# Antibody Fv design against a DUF2283 domain-containing protein

The Fv covers a surface of β-strands and adjoining loops on a small DUF2283 domain-containing protein from the Microgenomates group. Aromatic and aliphatic side chains lie among charged ones on the strands, while the loops carry both acidic and basic residues.

Target sequence: MSVKYYSEDDILVIKLSKTPYDFAEKEGNFVVHFSKNNKPVRIEILKASKFIKETNSSLPVSLRRTFSSV

Starting Fv: VH: EVKLVESGEGLVKPGGSLKLSCAASGFDLEDFPMSWVRQTPEKRLDWVAYINRSGSHKYYADTVKGRFTISRDNARNTLYLQMSSLKSEDTAMYYCTRDDYGYAGSPMEVWGTGTTVTVSS VL: DIVMTQSQKFMSTSVGDRVSVTCKASQNVYKFLAWYQQKSGQSPKVVIYSIHKRASGVPDRFTGSGSGTDFTLTISNVQSEDLAEYFCHQGWSTKRTFGGGTKLEIK

Computed backbone of the complex, before any changes:
Amino acid sequence: MSVKYYSEDDILVIKLSKTPYDFAEKEGNFVVHFSKNNKPVRIEILKASKFIKETNSSLPVSLRRTFSSV
Amino acid sequence: EVKLVESGEGLVKPGGSLKLSCAASGFDLEDFPMSWVRQTPEKRLDWVAYINRSGSHKYYADTVKGRFTISRDNARNTLYLQMSSLKSEDTAMYYCTRDDYGYAGSPMEVWGTGTTVTVSS
Amino acid sequence: DIVMTQSQKFMSTSVGDRVSVTCKASQNVYKFLAWYQQKSGQSPKVVIYSIHKRASGVPDRFTGSGSGTDFTLTISNVQSEDLAEYFCHQGWSTKRTFGGGTKLEIK
């Protein structure tokens, strides 16, 4: 599994597998790519900076300091 | 040289059927999702149908659903559109395109030259 | 279906001018917005995708802008070869849709 942020488009890409994708499904800010066998292989999160910010702010305060200070 | 060429043009009466073909050359069709897009006499562009790389997922515009079937033969490098129960509103120039809707920001970069379907009594 | 509206069907301009073609989506299409150019007797050709990215070979006088539901194609220093019809297109929905087109005429 690898994760990369693309700042030009504000997209977070999560590669779950090297298996070639066959189709994708889109919902909200999420695009999920699937293999021929219906297994997720790649996730693209649109408007990723907002997603990351909202995810971090949902943590208990103690965990937010831990992740932010590291 | 990357190229798409449609064929199967025809003049048909309402209720008739017609099958269009789209031959790909210069690239392997199996690597790309594909669509049919038509252009009416009024020059409006209407997306018609989409098929993923394997052919396992197909999507249709509401105006053609139940009447048209998109298919592909990757071994022959060819895309098809089977049209039935044709209506006068189906009169258009039909293009095949490479259409990767599953990747953000991917345009239809390769279009065929088009083939004409005319439906009239 | 996501309706793409181009309110101006015809626009007339002169060589060297700046022209803007507008497009409005009936709902958020994110960055899945493209602009297609079609010259008489030819297949459509993409000029802008992902709202603002120029396709290969497209002059830098073509720029795209907007977000969410409101989008603009701007052609600066219009040239005679820019005579064409321009269509916006959303690729967010499985049922992708085009705008009705804006025909650009050069005086």

All structures and outcomes here are computed rather than measured, so read every effect on binding as a prediction. H: and L: mark the heavy and light chains, and residues without a prefix belong to the target. Numbering runs sequentially along each chain and follows no antibody scheme.

In the starting model, CDR-H2 gathers around Y21, D22 and F23, while CDR-H3 reaches across the strands to K26, H33 and E44. Light-chain aromatics cover the stretch from K26 to N29 along with L46, and L:K31 and L:K53 pair with D9. Each variant is made from and compared with the parent, the best design up to that point.

## 1. H:P33K and H:R53L

With H:P33K in CDR-H1 and H:R53L in CDR-H2, the modelled interface deteriorates. In the parent, H:P33 grazes Y21 and H:R53 hydrogen-bonds to its backbone. A leucine side chain cannot make that bond, and removing proline may loosen CDR-H1. Both explanations are tentative, since the variant cannot be placed reliably on the target.

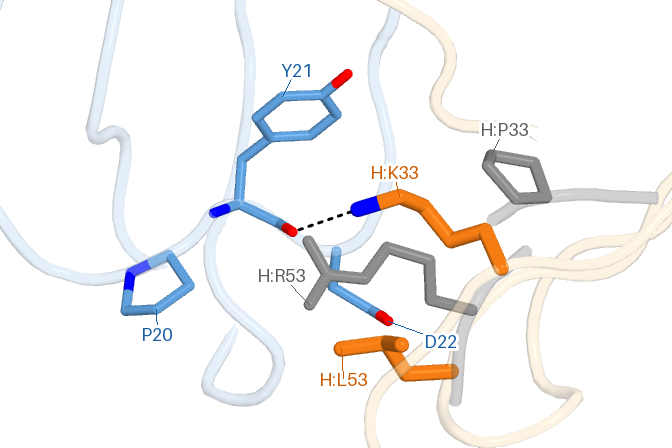
H:R53L and H:P33K near P20, Y21 and D22, with old side chains in gray, new ones in orange and target residues in blue. Here and below, any dashes link polar atoms that lie close in one sampled model; only those that persist from model to model count as bonds in the text.

## 2. H:D28T, H:N52S and L:K53R

The calculation favors H:D28T, H:N52S and L:K53R, and all three are carried forward. The smaller H:S52 keeps the hydrogen bond to D22 and rests against that residue, where asparagine leaned on F23. Its neighbor H:R53 gains backbone hydrogen bonding to D22 and packing against Y21, suggesting that serine lets CDR-H2 settle closer.

In CDR-L2, L:R53 bridges to E8 as well as D9. H:28 makes no lasting contact in either form, and L:Y30 loses touch with N29 and L46. The gain could come from either chain.

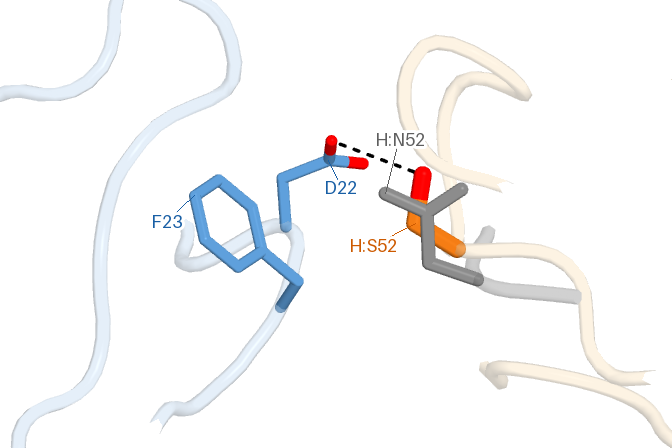
H:N52S beside D22 and F23.

## 3. L:Y30R and L:K31R

Predicted affinity is higher with L:Y30R and L:K31R in CDR-L1, making this variant the parent. Tyrosine lay against G28, whereas L:R30 hydrogen-bonds to its backbone and reaches L46. L:K31 had only a glancing contact with D9 in the previous parent, and L:R31 forms a packed salt bridge there. Arginine's reach and spread of hydrogen-bond donors plausibly suit these loops.

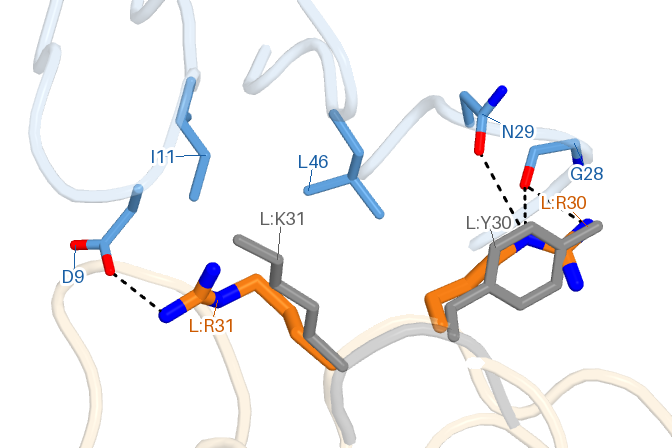
L:Y30R and L:K31R with D9, G28 and L46.

## 4. H:Y50F, H:R53N and L:R30H

Combining H:Y50F, H:R53N and L:R30H leaves predicted affinity about the same, and the parent stays. H:N53 reproduces arginine's contacts with Y21 and D22, so these do not appear to need a positive charge. H:F50 loses faint contact with D22 and F23, and H:S52 loses its bond to D22. L:H30 rests on G28 without arginine's hydrogen bond or L46 contact. The contacts do not show why these losses cost so little.

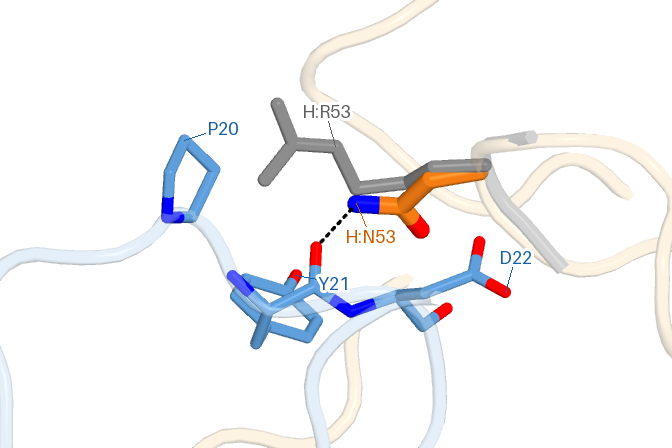
H:R53N next to P20, Y21 and D22.

## 5. H:D100Y, H:Y103P and L:R30F

The variant carrying H:D100Y, H:Y103P and L:R30F is disfavored by the calculation. In CDR-H3, replacing H:D100 removes a hydrogen bond to Y21. The parent's H:Y103 covers Y6, D9 and I11 and bonds to D9, whereas proline only skims the surface and may also distort the loop. L:F30 gives up the bond to G28 but lies against G28, N29 and L46. Lost CDR-H3 coverage is a plausible cause, though it is not isolated.

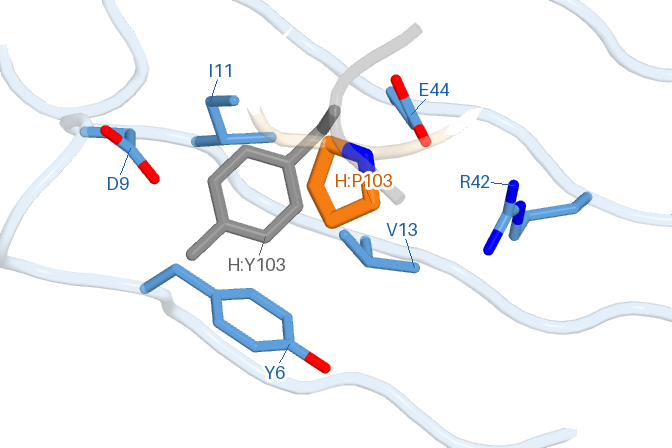
H:Y103P with Y6, D9, I11, V13, R42 and E44.

## 6. H:R53Y and H:S54T

H:R53Y with H:S54T gives much lower predicted affinity. In the parent, H:R53 holds Y21 and D22, while H:S54 bonds to D22 through both backbone and side chain and touches K36. A bulky ring beside a β-branched residue may not fit this close arrangement. The model yields no dependable placement for the variant, so its contacts are unknown.

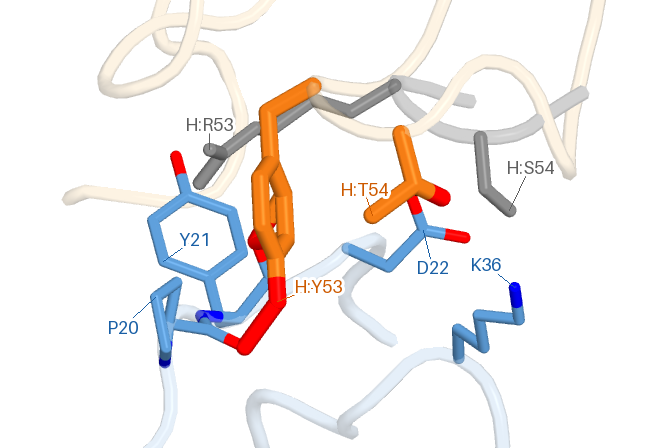
H:R53Y and H:S54T near Y21, D22 and K36.

## 7. H:S52A and H:R53H

After H:S52A and H:R53H, the modelled interface deteriorates. Alanine still touches D22 but lacks the hydroxyl that bonded to it. H:H53 remains against Y21 and D22 and keeps a bond from its own backbone to D22, yet the bonds to the target's backbone disappear. Since packing survives, weaker hydrogen bonding is the likely explanation.

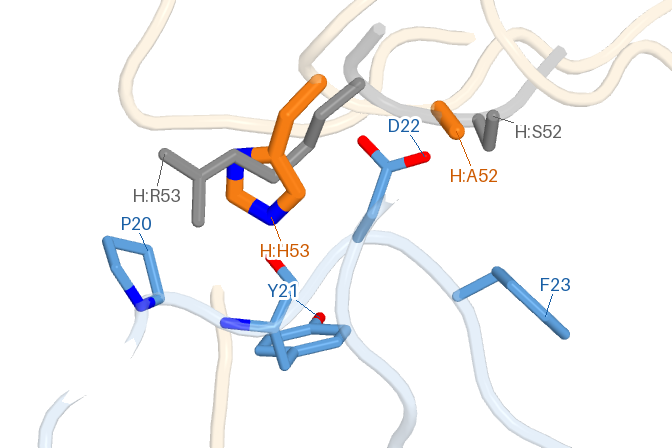
H:R53H and H:S52A alongside Y21, D22 and F23.

## 8. L:R30F and L:W92Y

The pair L:R30F and L:W92Y improves the modelled interface and passes into the parent. In CDR-L3, L:Y92 preserves tryptophan's packing along K26, E27 and G28 and adds a hydrogen bond to the G28 backbone. L:F30 sits against G28, giving up arginine's bond there and its contact with L46.

L:R31 and L:F32 now cover L46, and L:R31 trades its D9 salt bridge for a bond to that residue's backbone. Neighbors thus seem to take over the work of L:R30, while a flat ring suits the exposed backbone at glycine.

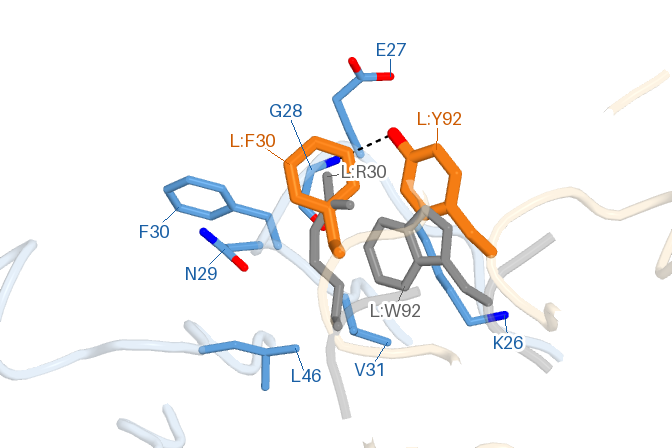
L:W92Y and L:R30F around K26, E27, G28 and L46.

## 9. H:S56P and L:F30W

Introducing H:S56P and L:F30W lowers predicted affinity. Tryptophan makes broader contact than phenylalanine, bonding to the G28 backbone and extending to N29, L46 and K47. However, L:R31 leaves L46 and L:Y92 leaves E27. In CDR-H2, proline removes the H:S56 bond to D22 and restricts the backbone. A strained loop or displaced light-chain neighbors may outweigh the added packing.

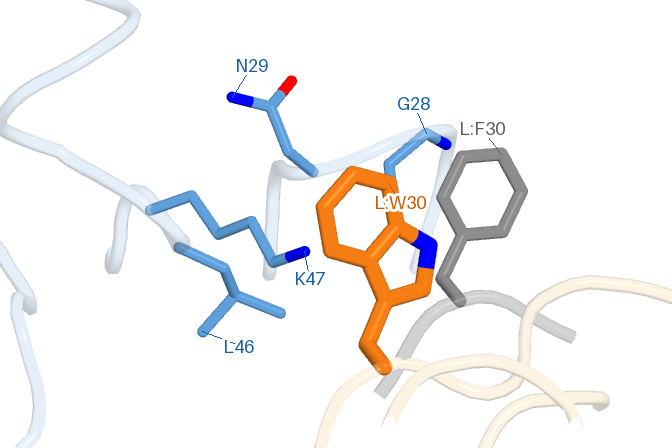
L:F30W with G28, N29, L46 and K47.

## 10. H:Y101W and L:R31E

The calculation is roughly indifferent to H:Y101W with L:R31E, and neither is kept. Tyrosine packed against A24 and K26, which H:W101 only brushes. L:E31 loses the bond to D9 but stays on L46 and pairs with K47, suggesting that either charge can find a partner here. Elsewhere, H:G102 bonds to H33 and L:R53 engages D9 more closely, while H:Y103 loses its I11 packing and E44 bond. Gains and losses may cancel.

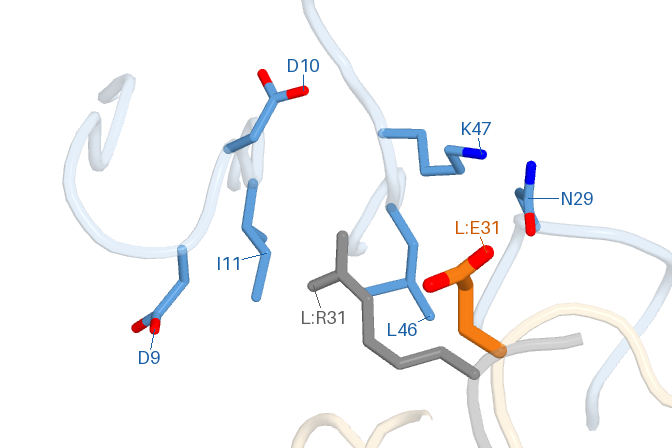
L:R31E among D9, L46 and K47.

## 11. H:D100R and L:G91N

With H:D100R and L:G91N, predicted affinity is essentially unchanged, so the parent remains. Arginine loses aspartate's bond to Y21 and finds no stable partner, which suggests that this bond is dispensable. L:N91 makes the same backbone hydrogen bond to K26 as glycine, and its neutral side chain adds no contact.

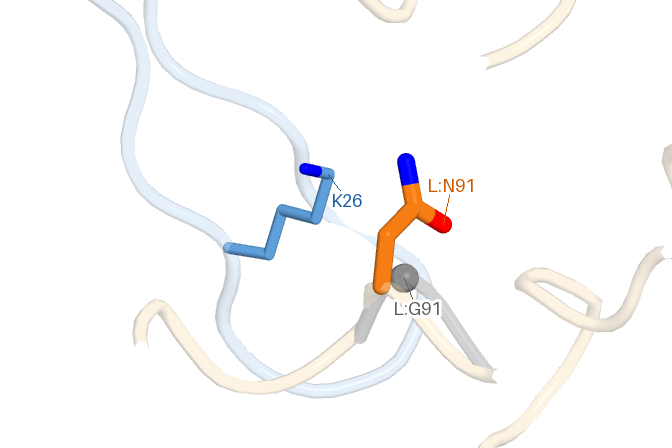
L:G91N beside K26.

## 12. H:R53H, H:H57S and L:G91Y

Together, H:R53H, H:H57S and L:G91Y are strongly disfavored by the calculation. H:H53 retains arginine's contacts this time, but the short H:S57 scarcely reaches F23 and loses histidine's bond to N38. L:Y91 keeps the backbone bond to K26, while adjacent L:Y92 loses its packing against G28. Uncovering F23 and crowding CDR-L3 may both contribute, although the contacts only partly explain so large a drop.

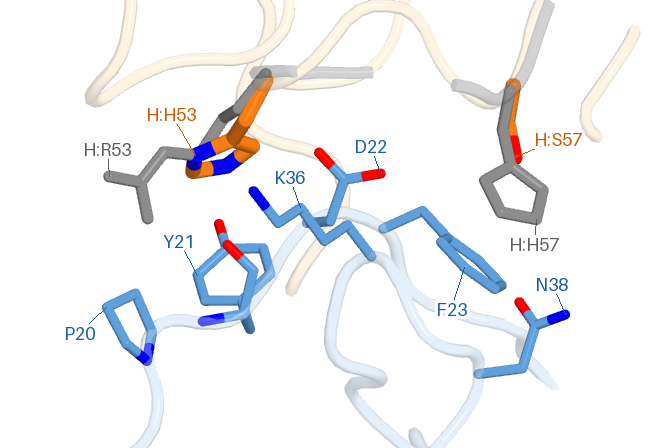
H:R53H and H:H57S with Y21, D22, F23 and N38.

## 13. L:R31K and L:Y92E

When L:R31K joins L:Y92E, the modelled interface deteriorates sharply. Lysine gives up the D9 backbone bond and L46 packing, leaving a marginal contact with D9. L:E92 makes only a backbone bond to K26, in place of tyrosine's packing from K26 to G28 and its bond to G28. Loss of the ring probably matters, and a carboxylate near E27 could add repulsion.

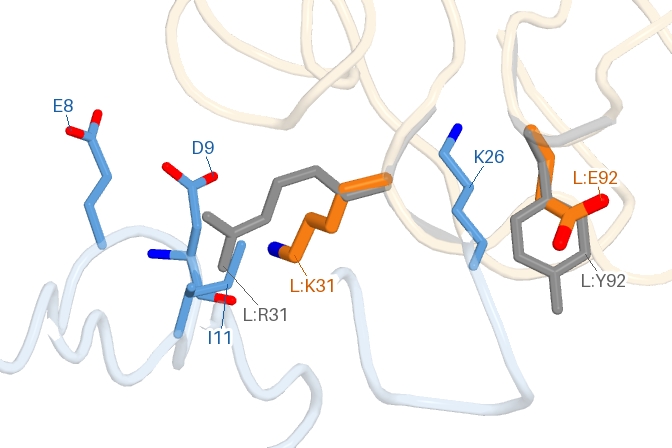
L:R31K and L:Y92E near D9 and K26, with the old binder laid onto the new pose.

## 14. H:H57Y, H:G102Q and L:G91D

The substitutions H:H57Y, H:G102Q and L:G91D give higher predicted affinity and are carried forward. H:Y57 exchanges the N38 hydrogen bond for wider packing over F23, K36 and N38. Where glycine merely grazed H33 and E44, H:Q102 packs against and bonds to Y21 and R42. L:D91 keeps the backbone bond to K26 and adds a salt bridge, which the similarly sized asparagine of variant 11 could not offer.

H:Y101 also gains V31 and H:Y103 gains Y6 and V13, while H:S56 loses its bond to D22. Every substitution adds contacts, so none can take sole credit.

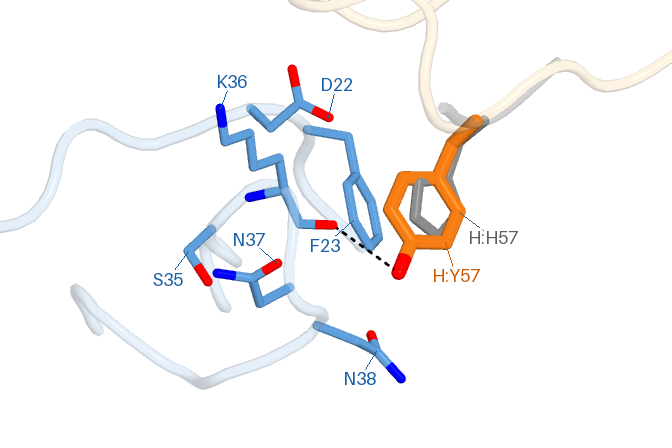
H:H57Y with F23, K36 and N38.

## 15. H:Q102E, H:Y103L and L:F30R

Predicted affinity holds about level with H:Q102E, H:Y103L and L:F30R, and the parent is retained. H:E102 loses glutamine's contacts with Y21 and R42. H:L103 covers Y6, D9 and I11 but gives up V13 and the bonds to R42 and E44. L:R30 rests on G28 as phenylalanine did, and H:D100 loses its bond to Y21. H:Y101 may compensate, moving from K26 and V31 to pack against H33 and bond to R42 and E44.

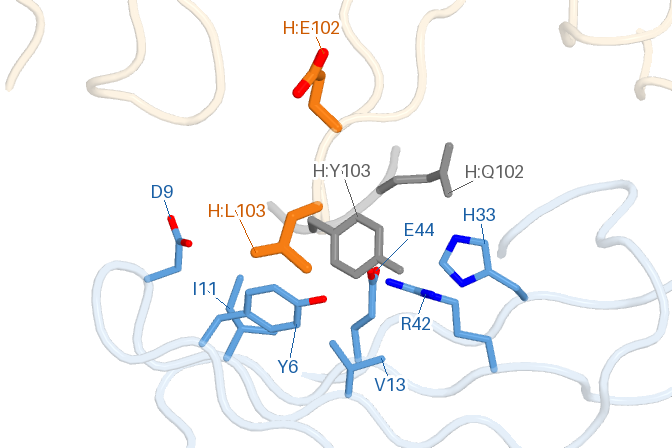
H:Y103L and H:Q102E with Y6, I11, H33, R42 and E44.

## The resulting design

Variant 14 is the best design overall. Its predicted affinity is far higher than that of the starting Fv, with moderate confidence in the modelled interface. It carries H:D28T, H:N52S, H:H57Y, H:G102Q, L:Y30F, L:K31R, L:K53R, L:G91D and L:W92Y.

Final Fv: VH: EVKLVESGEGLVKPGGSLKLSCAASGFTLEDFPMSWVRQTPEKRLDWVAYISRSGSYKYYADTVKGRFTISRDNARNTLYLQMSSLKSEDTAMYYCTRDDYQYAGSPMEVWGTGTTVTVSS VL: DIVMTQSQKFMSTSVGDRVSVTCKASQNVFRFLAWYQQKSGQSPKVVIYSIHRRASGVPDRFTGSGSGTDFTLTISNVQSEDLAEYFCHQDYSTKRTFGGGTKLEIK

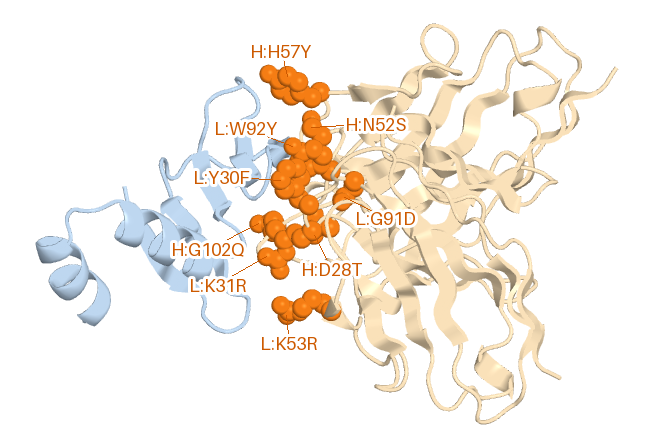
The whole final complex, with the target in pale blue, the binder in pale orange and side chains that differ from the start as orange spheres.

## What the target wants from a binder

Because substitutions come in groups, preferences at single positions are inferences. Around Y21 and D22, the predictions favor a close-fitting CDR-H2, with small hydrogen-bonding serines at H:52 and H:54 and an aromatic at H:57 over F23. Arginine suits H:53 and asparagine appears tolerated, while leucine, tyrosine and histidine occur only in disfavored variants. Across the strands, the favored CDR-H3 offers polar H:Q102 to Y21 and R42 and a hydrophobic side chain at H:103 to Y6 and I11, with some freedom to rearrange.

On the light chain, the predictions favor tyrosine at L:92 along K26 to G28, aspartate at L:91 opposite K26, and arginine at L:53 by the acidic loop at D9. L:F32 covers K26, V31 and L46, while L:30 and L:31 accept varied chemistry. L:R96 remains close to the like-charged K26, a possible liability that is untested.

The calculations argue against proline at H:56 or H:103, removing the hydroxyl at H:52, shrinking H:57, placing a bulky ring at L:91, and replacing the L:92 aromatic with an acid.